Biochemist: The target is bacterial small ribosomal subunit protein bS16: MAVSIRMKQFGRHGRHFYRIVAIDKRRARDGDVLEILGTYDPSVKIKESRVILKPTRIKYWLSVGAKPSDHVAIFLEKYMEKFEKAEAAASAGS

The starting minibinder is: FRTFERFLAKLDLDGLAQHQELRAEGMDDEDILITALAQFDALWQRARDAGDEEAMRDVEAAFRRVKARLQ

Co-folded model of the target and the binder:
């Protein structure tokens, strides 16, 4: 109930990147991240490498009532399936 | 993107510079809109922390325009 899923902005002037994070809403101004759930770096030249998500961890936090921002919700809607498939393939061992 | 560039020029000059560089490098439209989502989330949080309700409304309006284009 007290956890949000938000993006945090990092990087230098004109070269920002973002982390998708679970953060304690009761400590929202502390900057204490409970868990890093993914990254988005628009400066990465390889399109497929710009987004990295941890779908099992994201689904866990959603299941315990974490509330994504509206912006994060759209982001997850677009990218979660890609990473769920990749994670399932990796778990299969190959 | 002209409306989004005006928004960034008003509220986030660093974000405008990054947006323009990514466009110059040939980032496609969908990826630019995805970057805008991240920019909006960060800007909204910054505006909320500052108590700047006009900026919060501006971010929400820009977000609605981007959301419509992604659908």
């Amino acid at each position: 109930m007290a956890v949000s899923i938000r993006m945090k902005q990092f990087g230098r002037h004109g070269r920002h990147f973002y982390r998708i994070v679970a953060i304690d809403k009761r400590r929202a101004r502390d900057g204490d991240v409970l868990e890093i759930l993914g990254t988005y770096d628009p400066s990465v030249k390889i399109k497929e490498s710009r987004v990295i998500l941890k779908p099992t961890r994201i689904k866990y936090w959603l299941s315990v009532g974490a509330k994504p921002s509206d912006h994060v919700a759209i982001f997850l809607e677009k990218y979660m399936e890609k990473f769920e498939k990749a994670e399932a393939a990796a778990s299969a061992g190959s | 993107f002209r409306t989004f560039e005006r928004f960034l020029a008003k509220l986030d000059l660093d974000g405008l510079a990054q947006h323009q560089e990514l466009r110059a490098e040939g980032m496609d439209d969908e990826d630019i809109l995805i970057t805008a989502l991240a920019q909006f989330d960060a800007l909204w949080q910054r505006a909320r922390d500052a108590g700047d309700e006009e900026a919060m409304r501006d971010v929400e309006a820009a977000f609605r325009r981007v959301k419509a284009r992604l659908q």

Structural biologist: Every structure and outcome here is predicted; none is measured.

Biochemist: In the first round, do the binder swaps F40I and Q45H do anything to binding?

Structural biologist: Yes, they are predicted to strengthen it, and both enter the parent sequence. In helix 3, I40 packs against target H71 as phenylalanine does, while H45 keeps the contact with target R6 and adds a hydrogen bond. Neither swap can be credited alone.

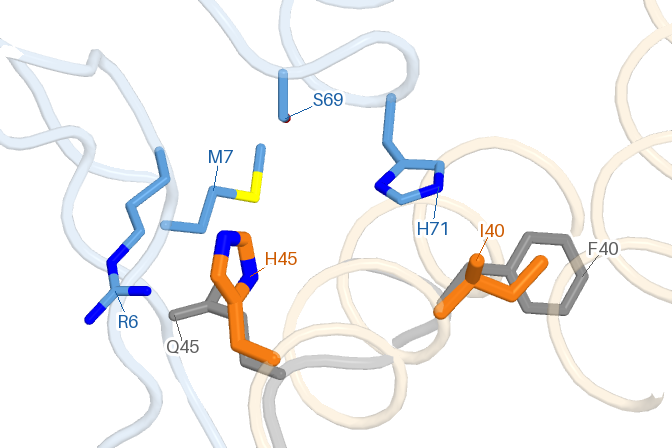
F40I and Q45H near target R6 and H71, with old side chains gray, new ones orange and target residues blue. Here and below, any dashes link polar atoms that lie close in one sampled model; the text counts only contacts that most of the models share.

Biochemist: Up, down or flat: how does W44F affect binding?

Structural biologist: Flat, by prediction, so W44 stays. Either ring at this helix 3 position rests against target H71.

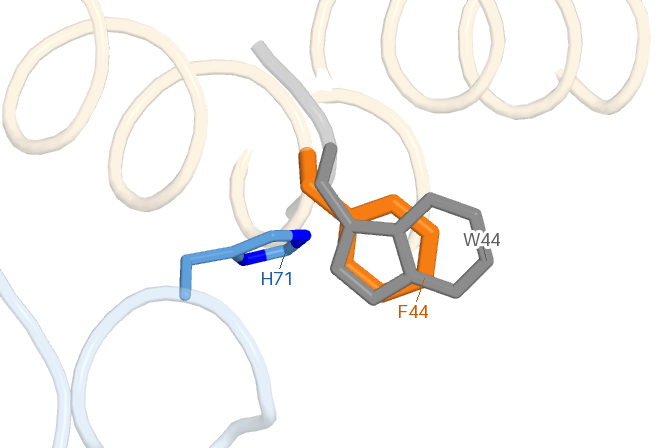
W44F beside target H71.

Biochemist: Does F63R enhance binding?

Structural biologist: No, predicted binding falls sharply. F63, in helix 4, lies against target D70, H71 and I74; with arginine, no reliable complex emerges. A flexible, charged chain probably replaces the ring's packing poorly.

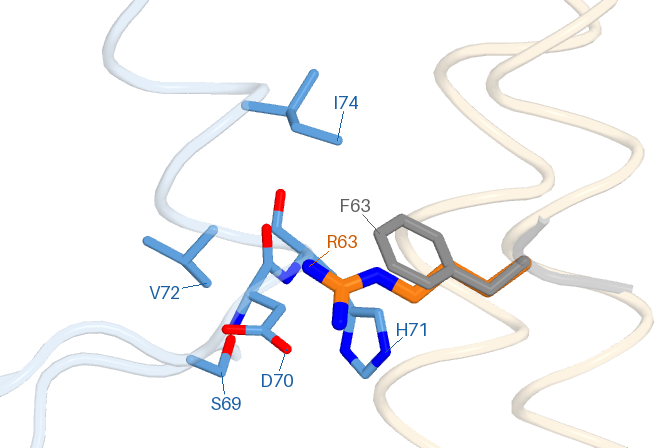
F63R overlaid on the parent pose, near target D70, H71 and I74.

Biochemist: Is binding worse or better with D31G?

Structural biologist: Better in the model, and G31 is carried forward. D31, in helix 3, forms salt bridges with target K47 and R50, whereas glycine only grazes target Y40. The contacts don't explain the gain.

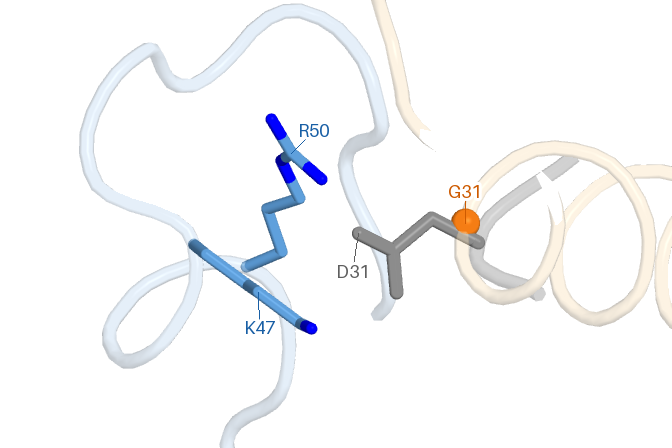
D31G with target K47 and R50.

Biochemist: Does Q18Y change binding at all?

Structural biologist: Yes, it is predicted to weaken it. Binder Q18, in helix 2, touches target G14, R15 and H16 and hydrogen-bonds to the H16 backbone. Tyrosine keeps all that and reaches target P42 too, so the cause is unclear.

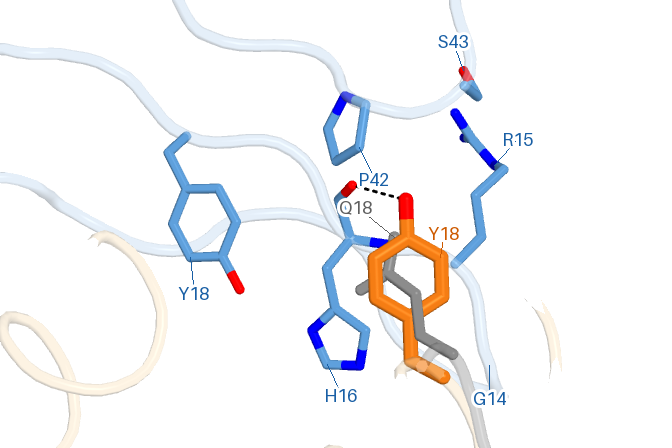
Q18Y near target G14, R15, H16 and P42.

Biochemist: Up, down or flat for L37F?

Structural biologist: Far down, as computed. L37, in helix 3, nestles against target H71, I74 and F75. Phenylalanine retains only I74, and binder Q18 loses target R15. The ring may be too bulky here.

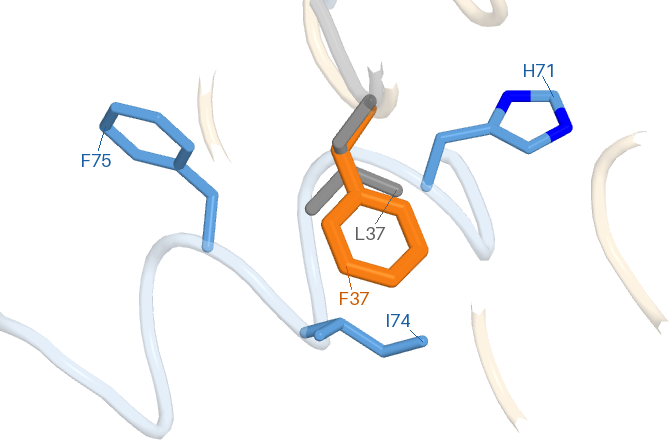
L37F with target H71, I74 and F75.

Biochemist: Does W44D improve binding?

Structural biologist: No, predicted binding is about the same, and W44 stays. Aspartate still meets target H71, though binder T35 loses its packing against target Y40. Position 44 apparently needs no aromatic ring.

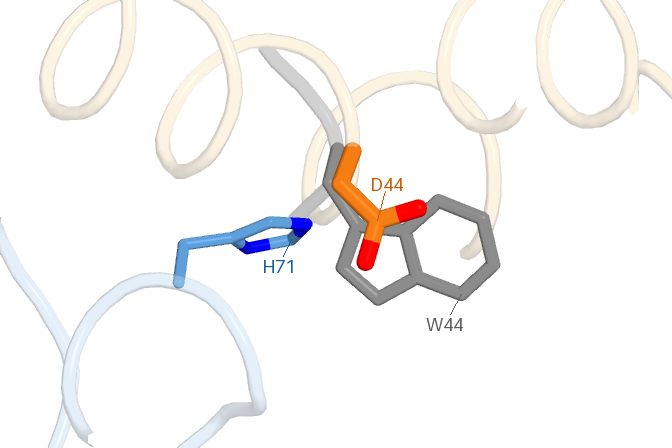
W44D beside target H71.

Biochemist: Worse or better with A38R?

Structural biologist: Much worse, by prediction. A38, in helix 3, sits against target M7 and Y18, and the arginine variant cannot be placed with confidence. A space suited to a methyl group probably cannot hold a long, charged chain.

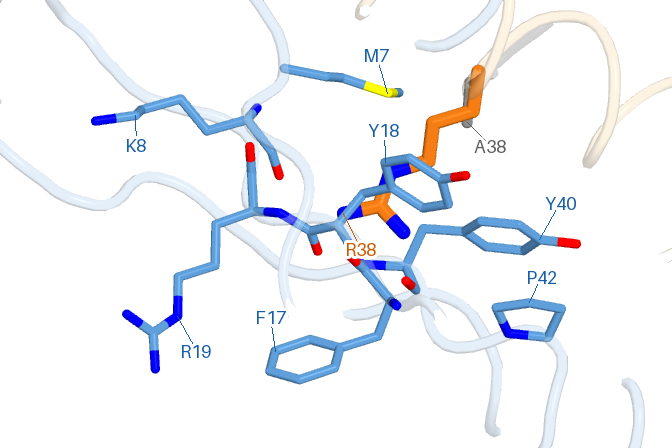
A38R overlaid on the parent pose, near target M7, Y18 and Y40.

Biochemist: Does I34K have any effect?

Structural biologist: Yes, it greatly weakens modelled binding, leaving no dependable pose. I34, in helix 3, packs among target Y40, F75, K78 and Y79. Lysine would likely bury a charge among aromatic rings, beside another lysine.

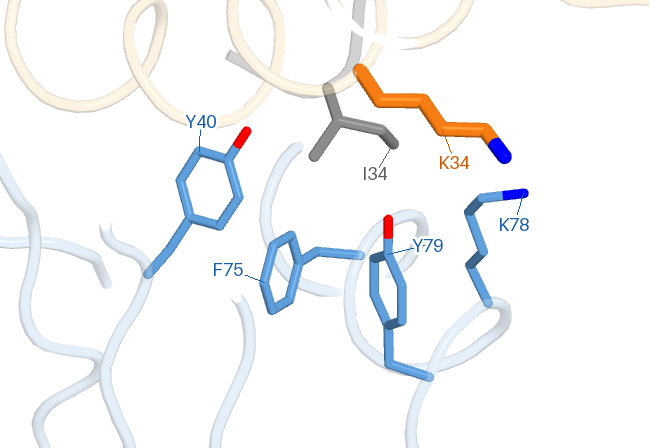
I34K overlaid on the parent pose, among target Y40, F75, K78 and Y79.

Biochemist: Up, down or flat for a round pairing T35L and D41Y?

Structural biologist: Steeply down in the prediction, with no convincing complex. Both lie in helix 3. T35 hydrogen-bonds to target Y40 and touches target P42, while D41 hydrogen-bonds to the target's M7 backbone, S69 and H71. Leucine lacks the hydroxyl and tyrosine probably overfills aspartate's site, but their effects cannot be separated.

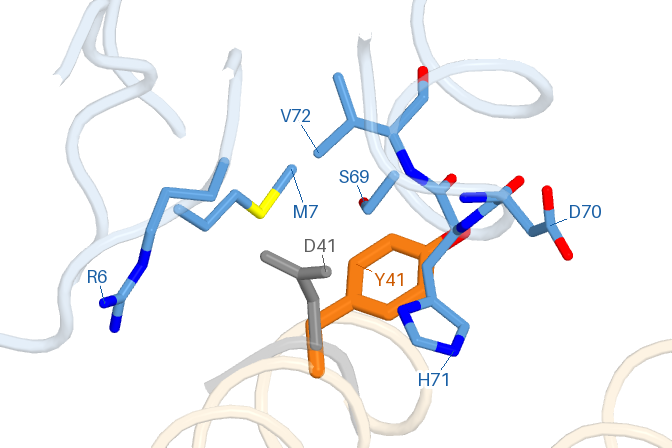
D41Y overlaid on the parent pose, near target M7, S69 and H71.

Biochemist: Do E30H and F63I together enhance binding?

Structural biologist: No, expected binding drops greatly, and the placement becomes uncertain. E30, in helix 3, forms salt bridges with target K47 and K78, which a mostly neutral histidine is unlikely to keep. Isoleucine removes the ring lying against target D70, H71 and I74. Either swap, or both, could be responsible.

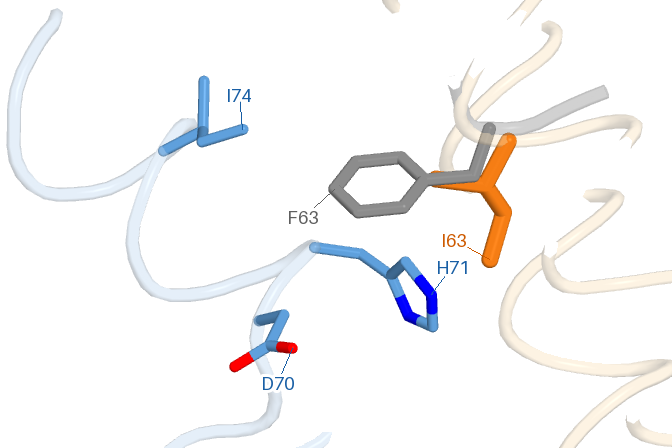
F63I overlaid on the parent pose, near target D70, H71 and I74.

Biochemist: Is D28G worse or better?

Structural biologist: Far worse, as modelled, with no trustworthy pose. D28, in the loop before helix 3, pairs with target K47. Glycine removes that charge and may also loosen the loop.

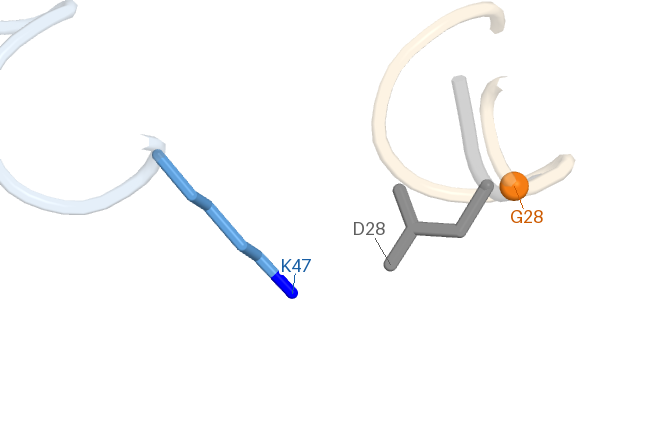
D28G overlaid on the parent pose, beside target K47.

Biochemist: Does D12Q do anything to binding?

Structural biologist: Yes, predicted binding weakens. Loop residue D12 only brushes target Q9; glutamine makes no lasting contact, and binder Q18 loses target R15. Such small changes explain little, though losing a negative charge near a basic target may matter.

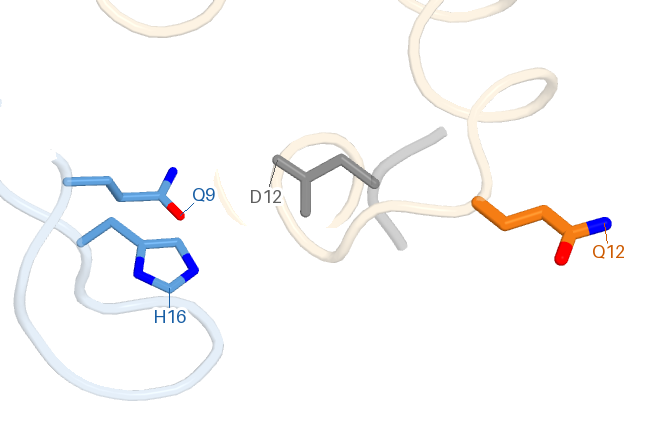
D12Q with target Q9 and H16.

Biochemist: Up, down or flat with K67R?

Structural biologist: Flat in the model, so K67 stays. Both long, basic side chains reach from helix 4 to target I74. Binder Q18 loses target R15 here too, suggesting that contact is dispensable.

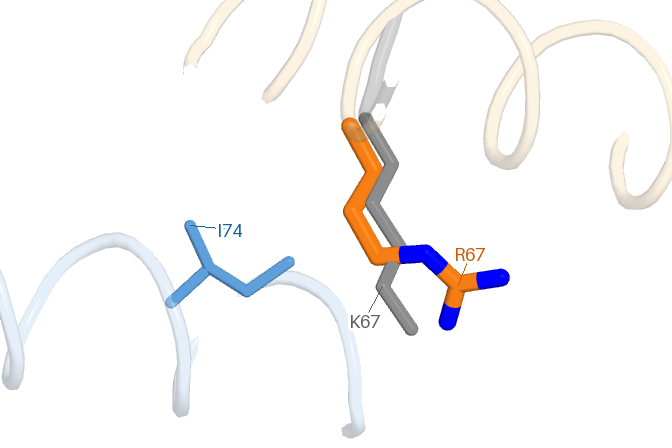
K67R beside target I74.

Biochemist: Does Q39V strengthen binding?

Structural biologist: No, it reduces computed binding. Either residue at this helix 3 position merely skims target Y18, but binder L37 loses target H71 and F75, and binder Q18 loses target R15. Valine, branched close to the backbone, may shift how the helix sits.

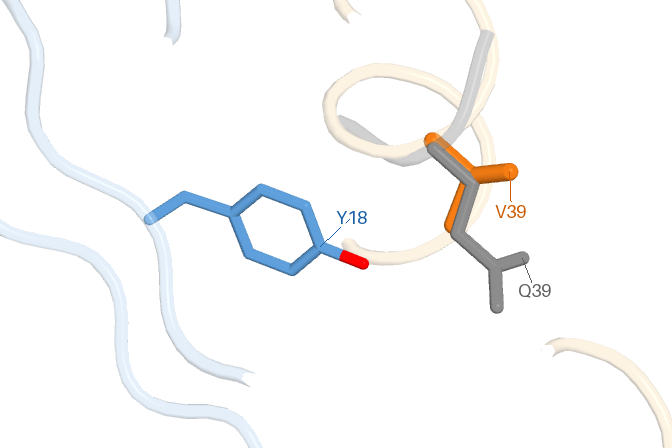
Q39V beside target Y18.

Biochemist: Worse or better with D41N plus R48K?

Structural biologist: Much worse by prediction, with no reliably docked arrangement. Asparagine removes D41's charge and replaces an acceptor with a donor, which could upset the bonds to target M7, S69 and H71. R48, further along helix 3, hardly reaches target A28. That makes D41N the likelier cause, but this round doesn't isolate it.

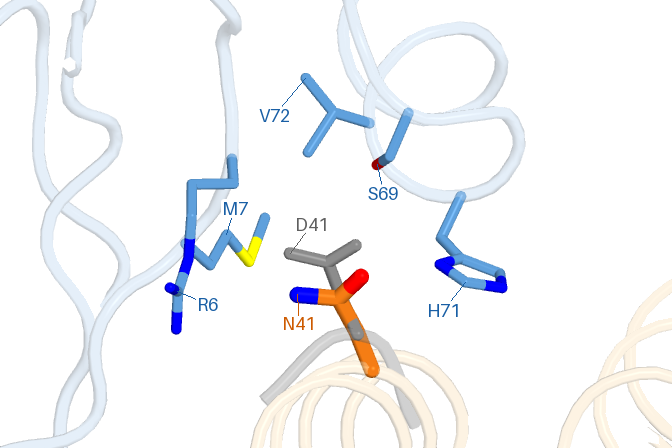
D41N overlaid on the parent pose, near target M7, S69 and H71.

Biochemist: Does L37Y make any difference?

Structural biologist: Yes, predicted binding is far weaker. Like phenylalanine, tyrosine keeps target I74 but loses target H71 and F75. Elsewhere, binder A42 gains target Y18 and binder D49 pairs with target R6, while binder R48 nears the like-charged target K25 and binder Q18 loses target R15. Both rings seem to fit less well than leucine.

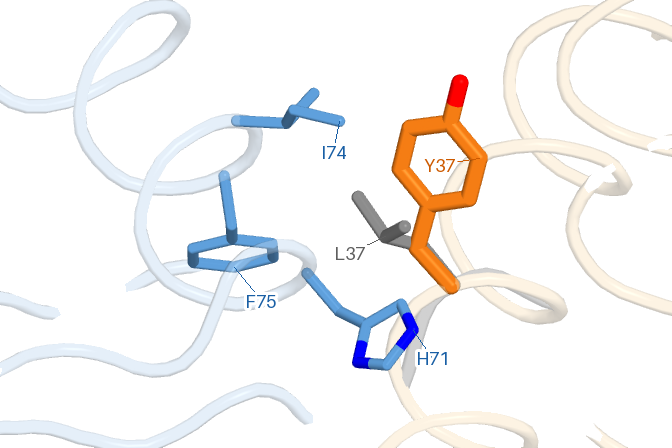
L37Y with target H71, I74 and F75.

Biochemist: Up, down or flat for A42V?

Structural biologist: Up, as predicted, and V42 is kept. A42, in helix 3, scarcely reaches target Q9 and Y18. Valine packs against both and against target M7, plausibly filling spare room.

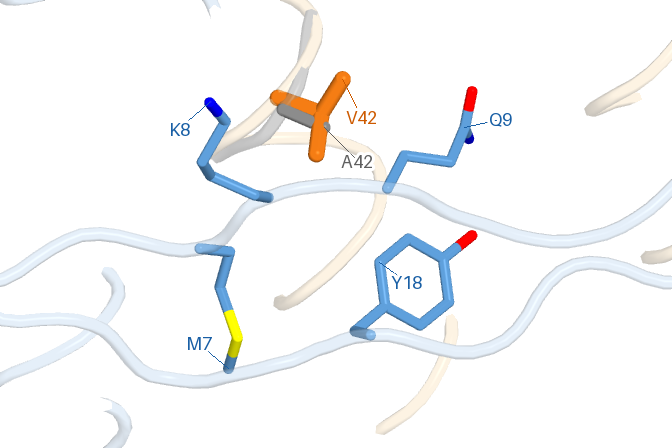
A42V with target M7, Q9 and Y18.

Biochemist: Which sequence ranks best overall?

Structural biologist: The one carrying D31G, F40I, A42V and Q45H, predicted to bind far better than the start, with a confidently modelled interface: FRTFERFLAKLDLDGLAQHQELRAEGMDDEGILITALAQIDVLWHRARDAGDEEAMRDVEAAFRRVKARLQ

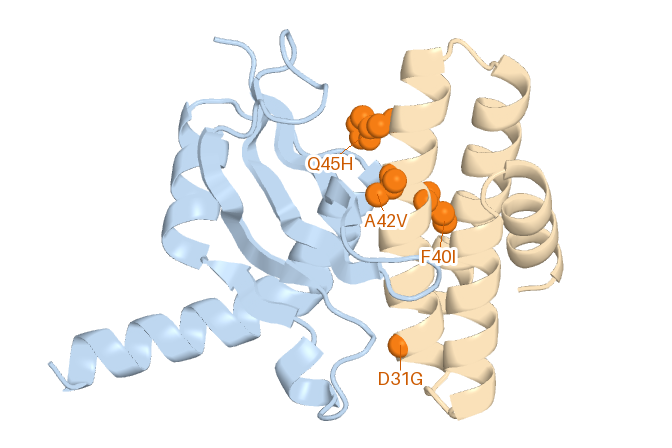
The whole final complex, with the target pale blue, the binder pale orange and side chains that differ from the start as orange spheres.

Biochemist: What does this target want from a binder?

Structural biologist: The predictions favor a closely fitted helix 3: hydrophobic I34 among the target's aromatic rings, leucine at 37, small alanine at 38 and valine at 42, supported by F63 from helix 4. They also favor acidic D28 facing target K47. The best model retains E30's salt bridges and the hydrogen bonds of T35 and D41, though those three are varied only in paired swaps.

On the binder, glycine is preferred to aspartate at 31, I40 and H45 are favored as a pair, and D12, Q18 and Q39 outrank their replacements. Positions 44 and 67 tolerate the swaps tried. The predictions argue against aromatic rings at 37 and against long, positively charged side chains at 34, 38 or 63.